# Redesigning a minibinder against a halobacterial winged-helix protein

The target is a ribonuclease R winged-helix domain-containing protein from Halobacteria.

Target sequence: MTGNDDTILEYLHEKQVALSPTGLHINLDREGYNISYSTVKRRLGHLEDVNLVERIDRKGGYYILTEKGQRYLSGDLGTEELEKADES

Starting binder sequence: SLRAEIRRIRRKIMELERQLAEVIRQMRRNRDDEEASRELEQEYRFLRRMIMQYERALRRAREELRRSQ

Folding the sequences together gives this model.
Amino acid sequence: MTGNDDTILEYLHEKQVALSPTGLHINLDREGYNISYSTVKRRLGHLEDVNLVERIDRKGGYYILTEKGQRYLSGDLGTEELEKADES
Amino acid sequence: SLRAEIRRIRRKIMELERQLAEVIRQMRRNRDDEEASRELEQEYRFLRRMIMQYERALRRAREELRRSQ
């Protein structure tokens, strides 16, 4: 987990939206976050691997916050879940 | 084991607290740099959330250990 992961998850939660990597990059940039497209895409891959986000469809690549991602933001992950998410 | 888990969590909290102390020092040094300060505030919030989550995990592990004794 990194601060960029936190920002991505918070944004998806606050706005209650599904976004593509491009959509996330554009919107975070408009909010004043300096997170490159390549970084957003890389971190979304990690967040998907640990099930904090998921894709709504396979073609569009739109990501939405999972219930586990909501639990991360509220501090309700179990120890094993937290440690696995934190590994990268 | 629960004791090993507790030790691992405590080490992680200590590591995060060291990182947080460094971020706070950098925030003081960069008070006049608006972009740097925004990035440091992001890192500060992240570290605080992580510390909170591991502190909750530590509390749960200690409670479980007491019940198993």

All structures and binding outcomes here are computational predictions, and none comes from an experiment.

## Trial 1

The starting binder, which is the first baseline, takes two replacements: arginine 8 to leucine and glutamine 53 to valine. Predicted binding is greatly reduced. In the baseline, Arg8 on the first helix forms a salt bridge with target Glu83. Gln53, on the second helix, hydrogen bonds to the backbone of target Tyr72 and rests against Tyr72, Gly75 and Leu82. Neither new side chain can make those polar bonds, but the variant cannot be placed reliably on the target, so the cause is uncertain.

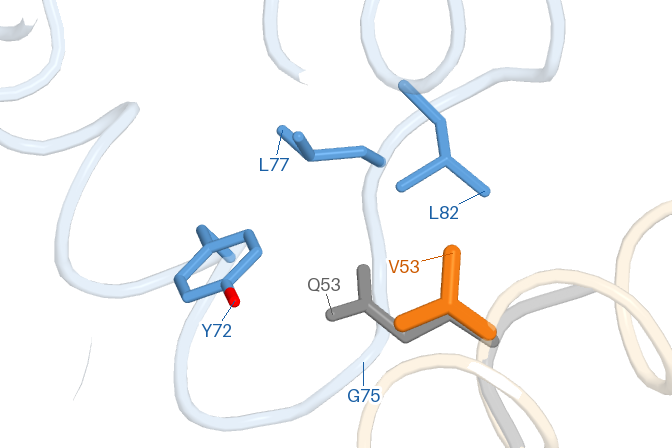
Glutamine 53 to valine, overlaid on the baseline pose, with the old side chain gray, the new one orange, and target Tyr72, Gly75, Leu77 and Leu82 blue. These views use one predicted model apiece and draw its polar contacts as dashes; some don't hold up in repeat predictions, and the text doesn't count them.

## Trial 2

Changing tyrosine 54 to histidine is predicted to destabilize the complex severely. Binder Tyr54, on the second helix, lies against target Leu82 and hydrogen bonds to Asp86. No dependable binding arrangement emerges for the variant; the smaller, more polar histidine may be unable to serve both partners.

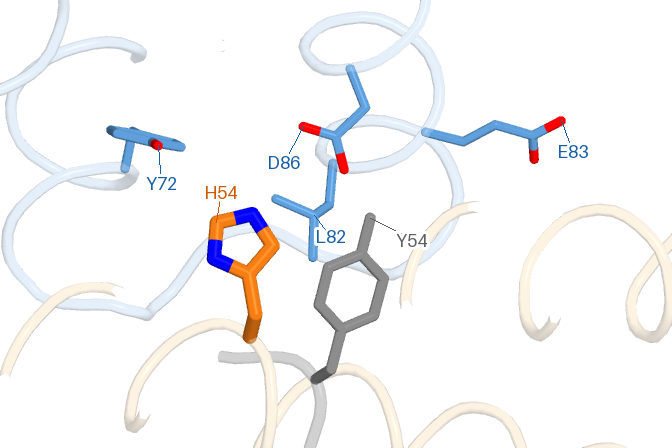
Tyrosine 54 to histidine, with target Tyr72, Leu82, Glu83 and Asp86.

## Trial 3

Arginine 8 to leucine, now made alone, ranks lower. The salt bridge to target Glu83 disappears, and leucine finds no lasting partner. The penalty is milder than in trial 1, suggesting that valine at binder position 53 does damage of its own there.

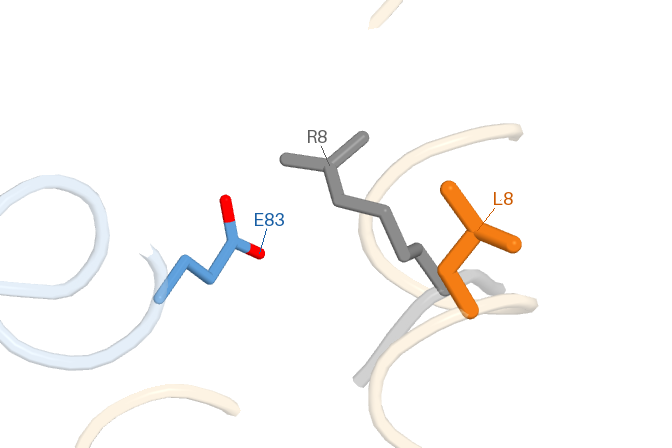
Arginine 8 to leucine, with target Glu83.

## Trial 4

With tyrosine 54 to glycine, predicted binding is sharply reduced, and the binder's placement becomes uncertain. Glycine has no side chain to cover target Leu82 or bond to Asp86, and its flexibility may also loosen the helix.

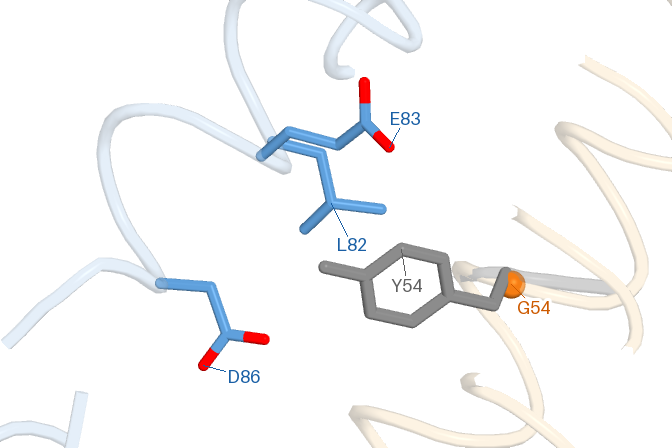
Tyrosine 54 to glycine, overlaid on the baseline pose, with target Leu82, Glu83 and Asp86.

## Trial 5

Arginine 56 to asparagine is predicted to strengthen binding greatly. The hydrogen bond from this second-helix position moves from the backbone of target Ser74 to that of Gly75, in the adjoining loop. A short amide plausibly suits this backbone because it gives up less freedom on binding than a long arginine does. This design becomes the baseline.

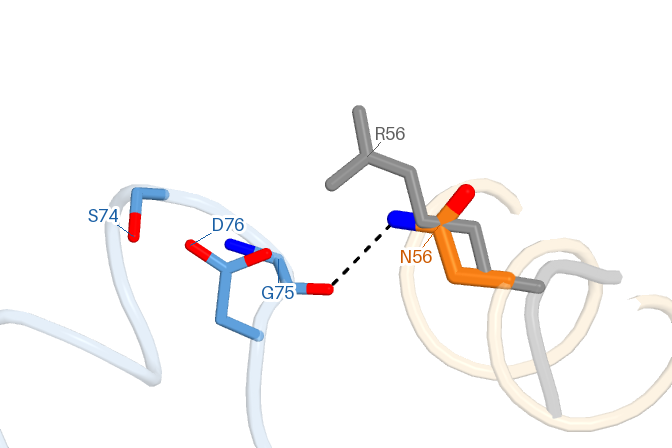
Arginine 56 to asparagine, with target Ser74, Gly75 and Asp76.

## Trial 6

Changing arginine 38 to alanine is predicted to weaken binding. Binder Arg38, early in the second helix, leans on Gly32 in a target loop. Alanine keeps no consistent contact, probably because it is too short to reach.

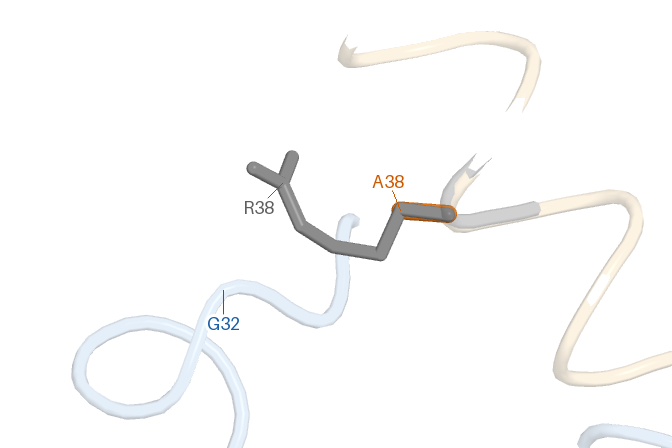
Arginine 38 to alanine, with target Gly32.

## Trial 7

Arginine 8 to lysine ranks lower. The salt bridge to target Glu83 survives, while binder Met52 gains contact with target Gly75 and binder Gln53 bonds to the backbone of target Asp76. These contacts do not explain the decline, but positive charge alone appears insufficient to match arginine.

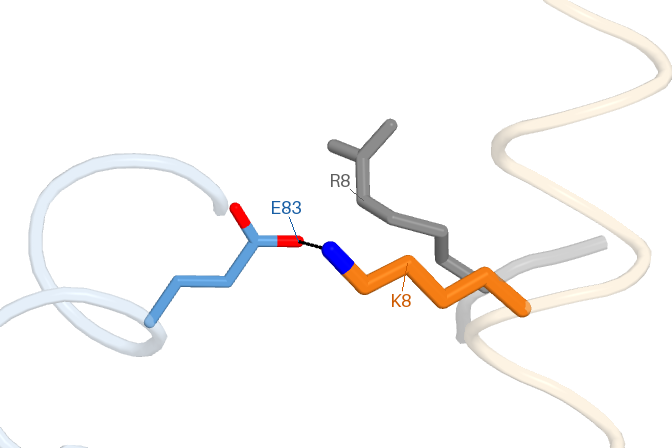
Arginine 8 to lysine, with target Glu83.

## Trial 8

Methionine 50 to valine is predicted to destabilize the complex substantially. From the middle of the second helix, binder Met50 reaches target Met1, Tyr72 and Asp86, whereas valine only grazes Tyr72. Binder Glu5 also loses its packing against target Thr79, although binder Gln53 gains a bond to the target's Asp76 backbone. The short, branched valine probably leaves a gap that flexible methionine fills.

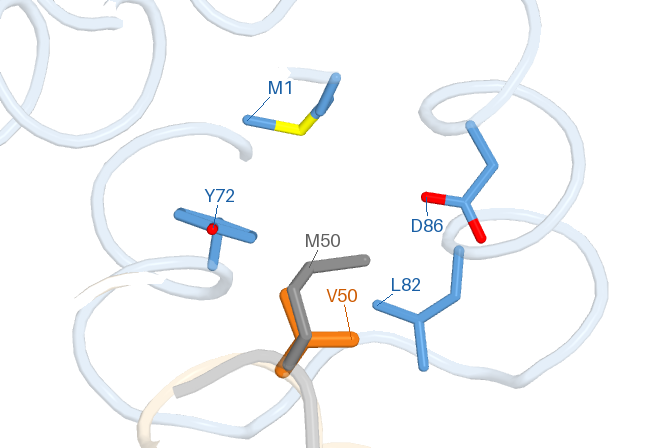
Methionine 50 to valine, with target Met1, Tyr72, Leu82 and Asp86.

## Trial 9

With arginine 45 to methionine, the design ranks far lower. Binder Arg45, on the second helix, hydrogen bonds to target Tyr33, and methionine has no donor group to take over. Binder Arg38, Gln42 and Arg49 also lose packing against target Gly32, Tyr33 and Asp6, respectively, so Arg45 may steady this whole stretch.

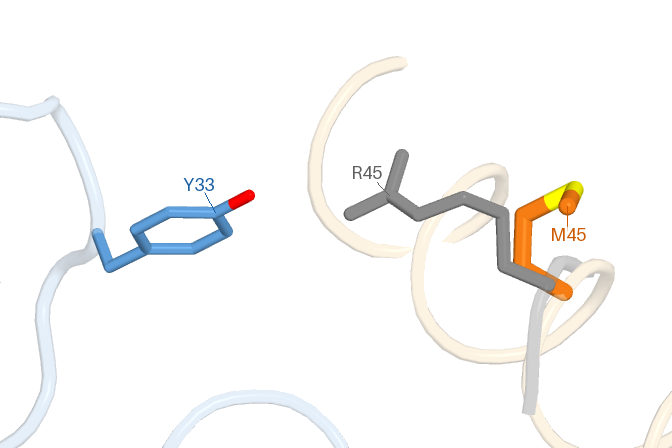
Arginine 45 to methionine, with target Tyr33.

## Trial 10

Glutamate 5 to tyrosine is paired with arginine 45 to phenylalanine, and predicted binding is greatly reduced. In the baseline, Glu5 on the first helix touches and hydrogen bonds to target Thr79, while binder Arg45 bonds to target Tyr33. The variant has no trustworthy docked position. Losing Arg45 could be enough, given trial 9, so the tyrosine's own effect is unknown.

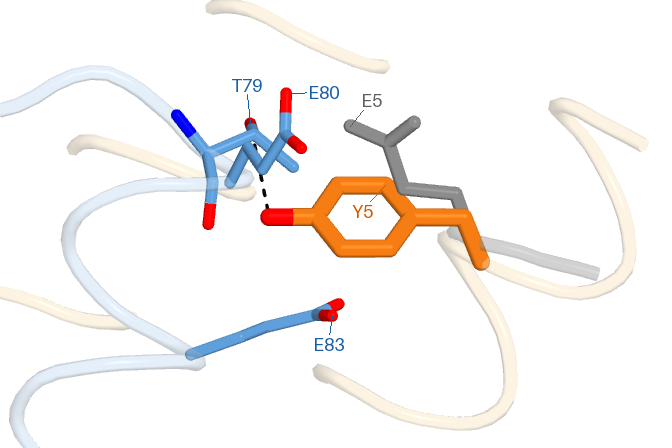
Glutamate 5 to tyrosine, with target Thr79, Glu80 and Glu83.

## Trial 11

Together, glutamine 53 to glutamate and asparagine 56 to histidine are predicted to weaken binding severely. The original amides bond to the target backbone at Tyr72 and Gly75, respectively. Charged glutamate cannot donate a hydrogen bond, and histidine is bulkier than asparagine. Either could be responsible, and the modelled complex is too uncertain to show new contacts.

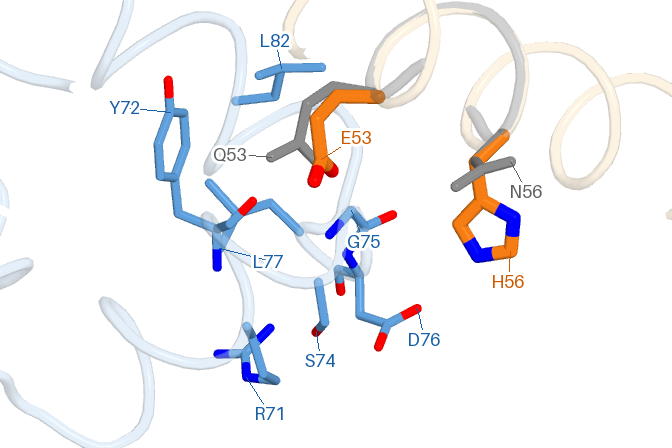
Glutamine 53 to glutamate and asparagine 56 to histidine, overlaid on the baseline pose, near target Tyr72, Gly75 and Leu82.

## Trial 12

Glutamate 43 to lysine ranks far lower. Binder Glu43, on the second helix, only brushes target Gly3. Lysine makes no persistent contact, and neighbouring binder Gln42 loses its hydrogen bond to the Gly3 backbone. The charge reversal may act indirectly, perhaps by unsettling a helix already rich in arginine.

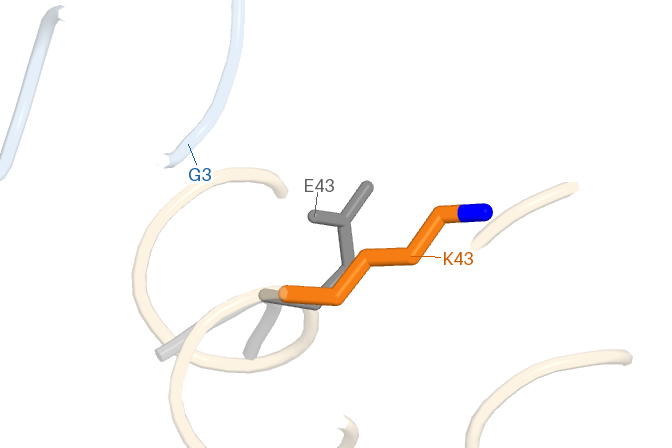
Glutamate 43 to lysine, with target Gly3.

## Trial 13

Changing arginine 38 to glutamate is predicted to destabilize the complex greatly. Contact with target Gly32 vanishes, binder Gln42 lets go of target Gly3, and binder Arg45 loses its bond to target Tyr33. The penalty exceeds that for alanine, possibly because nearby target Glu31 repels the new negative charge.

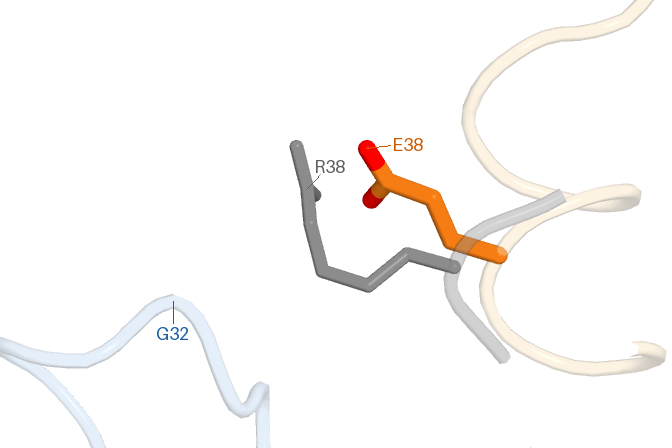
Arginine 38 to glutamate, with target Gly32.

## Trial 14

Glutamate 35 to glutamine is combined with arginine 38 to lysine, and predicted binding is improved. Binder Lys38 keeps the contact with target Gly32, adds packing against Tyr33 and hydrogen bonds to the Glu31 backbone. Binder position 35 stays marginal, skimming target Asn34 and now Gly32. The contacts point toward lysine, but removing a negative charge near an acidic target may also help, and neither replacement is tested alone. Both enter the baseline.

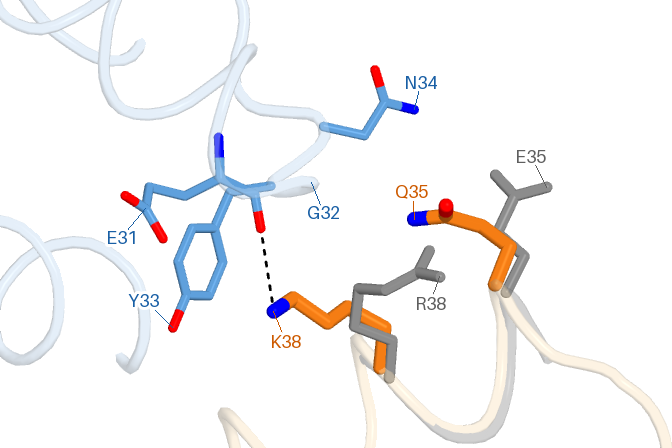
Arginine 38 to lysine and glutamate 35 to glutamine, with target Glu31, Gly32, Tyr33 and Asn34.

## Trial 15

Glutamine 53 to asparagine is predicted to stabilize the complex. The shorter amide retains the bond to the target's Tyr72 backbone and adds bonds to the Asp76 and Leu77 backbone, still nestling against Gly75 and Leu82. Binder Met52 settles against target Ser74 and Gly75, although binder Arg49 and Met50 lose packing with target Asp6 and Tyr72, respectively. Asparagine seems to fit this loop more closely, and it joins the baseline.

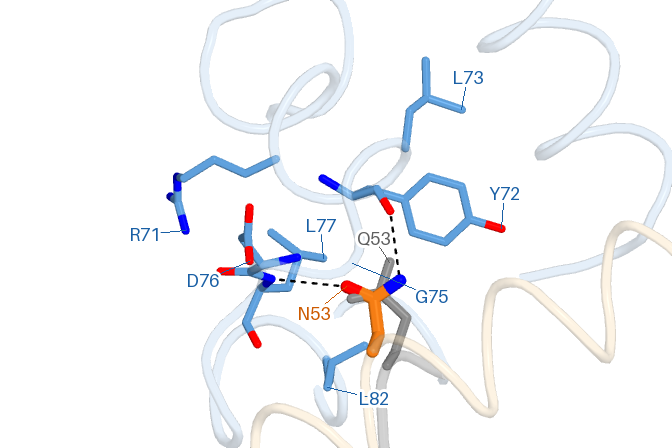
Glutamine 53 to asparagine, near target Tyr72, Gly75, Asp76, Leu77 and Leu82.

## Trial 16

With arginine 60 to valine, predicted binding is essentially unchanged. Binder Arg60, late in the second helix, bonds to the backbone of target Leu77, while valine has no regular partner. That bond apparently contributes little. The baseline keeps arginine.

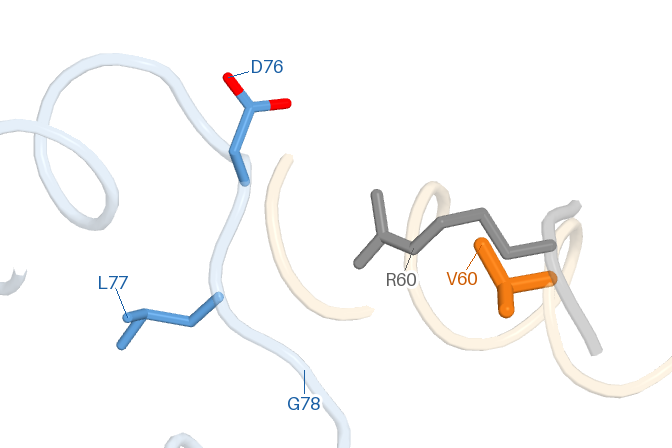
Arginine 60 to valine, with target Asp76, Leu77 and Gly78.

## Trial 17

The pairing of glutamine 42 to methionine with phenylalanine 46 to alanine ranks lower. Binder Met42 lies against target Gly3, Asn4, Tyr33 and Ile35 but lacks glutamine's hydrogen bonds to Asn4 and Thr7. One helical turn along, binder Phe46 covers target Met1, Thr2, Gly3 and Asp6, of which alanine reaches only Asp6. Either loss might outweigh the gains elsewhere, which include a bond from binder Glu43 to the target's Gly3 backbone.

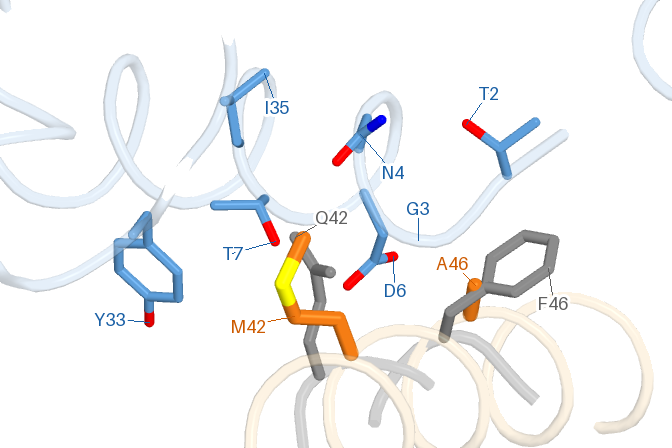
Glutamine 42 to methionine and phenylalanine 46 to alanine, near target Gly3, Asn4, Asp6, Thr7 and Tyr33.

## Trial 18

Arginine 31 to alanine, together with phenylalanine 46 to glycine, is predicted to weaken binding. Binder position 31 sits in a loop and has no sustained target contact before or after. Binder Gly46 only grazes target Asp6 and Tyr72, and binder Met50 shifts from target Asp86 to Tyr72. Losing the ring that covers the target's N-terminus is the likelier cause, though that change is not isolated.

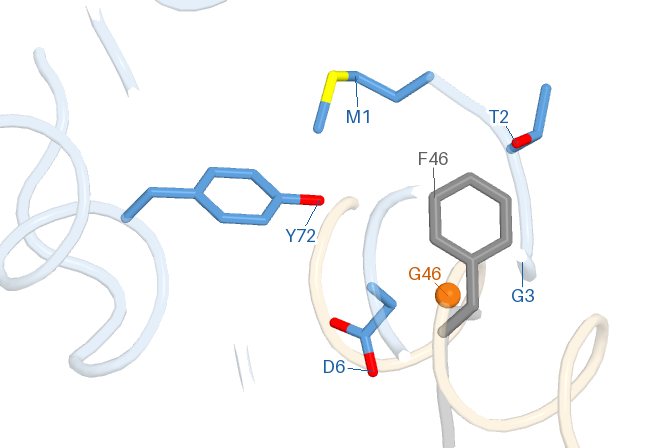
Phenylalanine 46 to glycine, with target Met1, Thr2, Gly3, Asp6 and Tyr72.

## Trial 19

Arginine 8 to phenylalanine and glutamine 35 to alanine leave predicted binding about the same. Binder Phe8 trades the salt bridge for packing against target Thr79 and Glu83, and binder position 35 loses its faint contacts. Binder Met50 gains target Leu82, while binder Tyr54 loses its bond to target Asp86. A broad ring may compensate where leucine cannot, though the paired replacement clouds the comparison. Neither is kept.

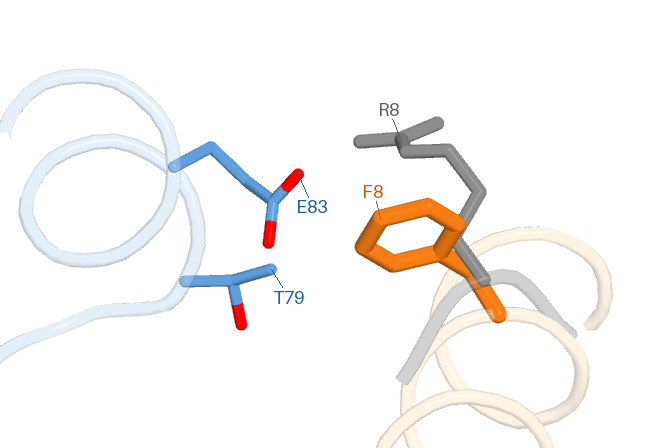
Arginine 8 to phenylalanine, with target Thr79 and Glu83.

## What the predictions favor

The best design comes from trial 15 and ranks far higher than the start. It carries glutamate 35 to glutamine, arginine 38 to lysine, glutamine 53 to asparagine and arginine 56 to asparagine, and its interface is predicted with confidence.

Final binder sequence: SLRAEIRRIRRKIMELERQLAEVIRQMRRNRDDEQASKELEQEYRFLRRMIMNYENALRRAREELRRSQ

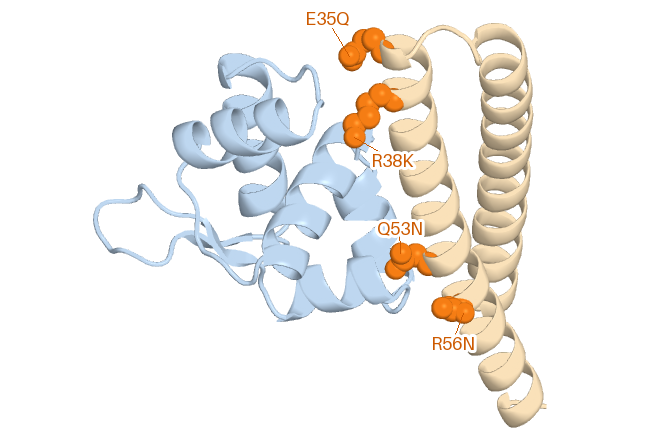
The final complex, with the target pale blue, the binder pale orange and side chains that differ from the start as orange spheres.

The binder's second helix carries most of the modelled interface. The predictions favor short, neutral amides at binder positions 53 and 56, bonding to the target backbone between Tyr72 and Leu77. They also favor keeping large side chains at the centre: Phe46 over the target's N-terminus, Met50 against target Asp86, and Tyr54 spanning target Leu82 and Asp86.

Long, positive side chains at binder positions 38 and 45 suit the target's Glu31 to Tyr33 stretch. Binder Arg8 pairs with target Glu83, where phenylalanine may be tolerated but leucine and lysine rank lower. Binder Lys12 and Arg49 also form salt bridges, though neither is varied, and Arg60 appears dispensable.

The predictions argue against shrinking binder positions 50 and 54, and probably 46, against making position 45 hydrophobic, and against reversing the charge at position 38 or 43.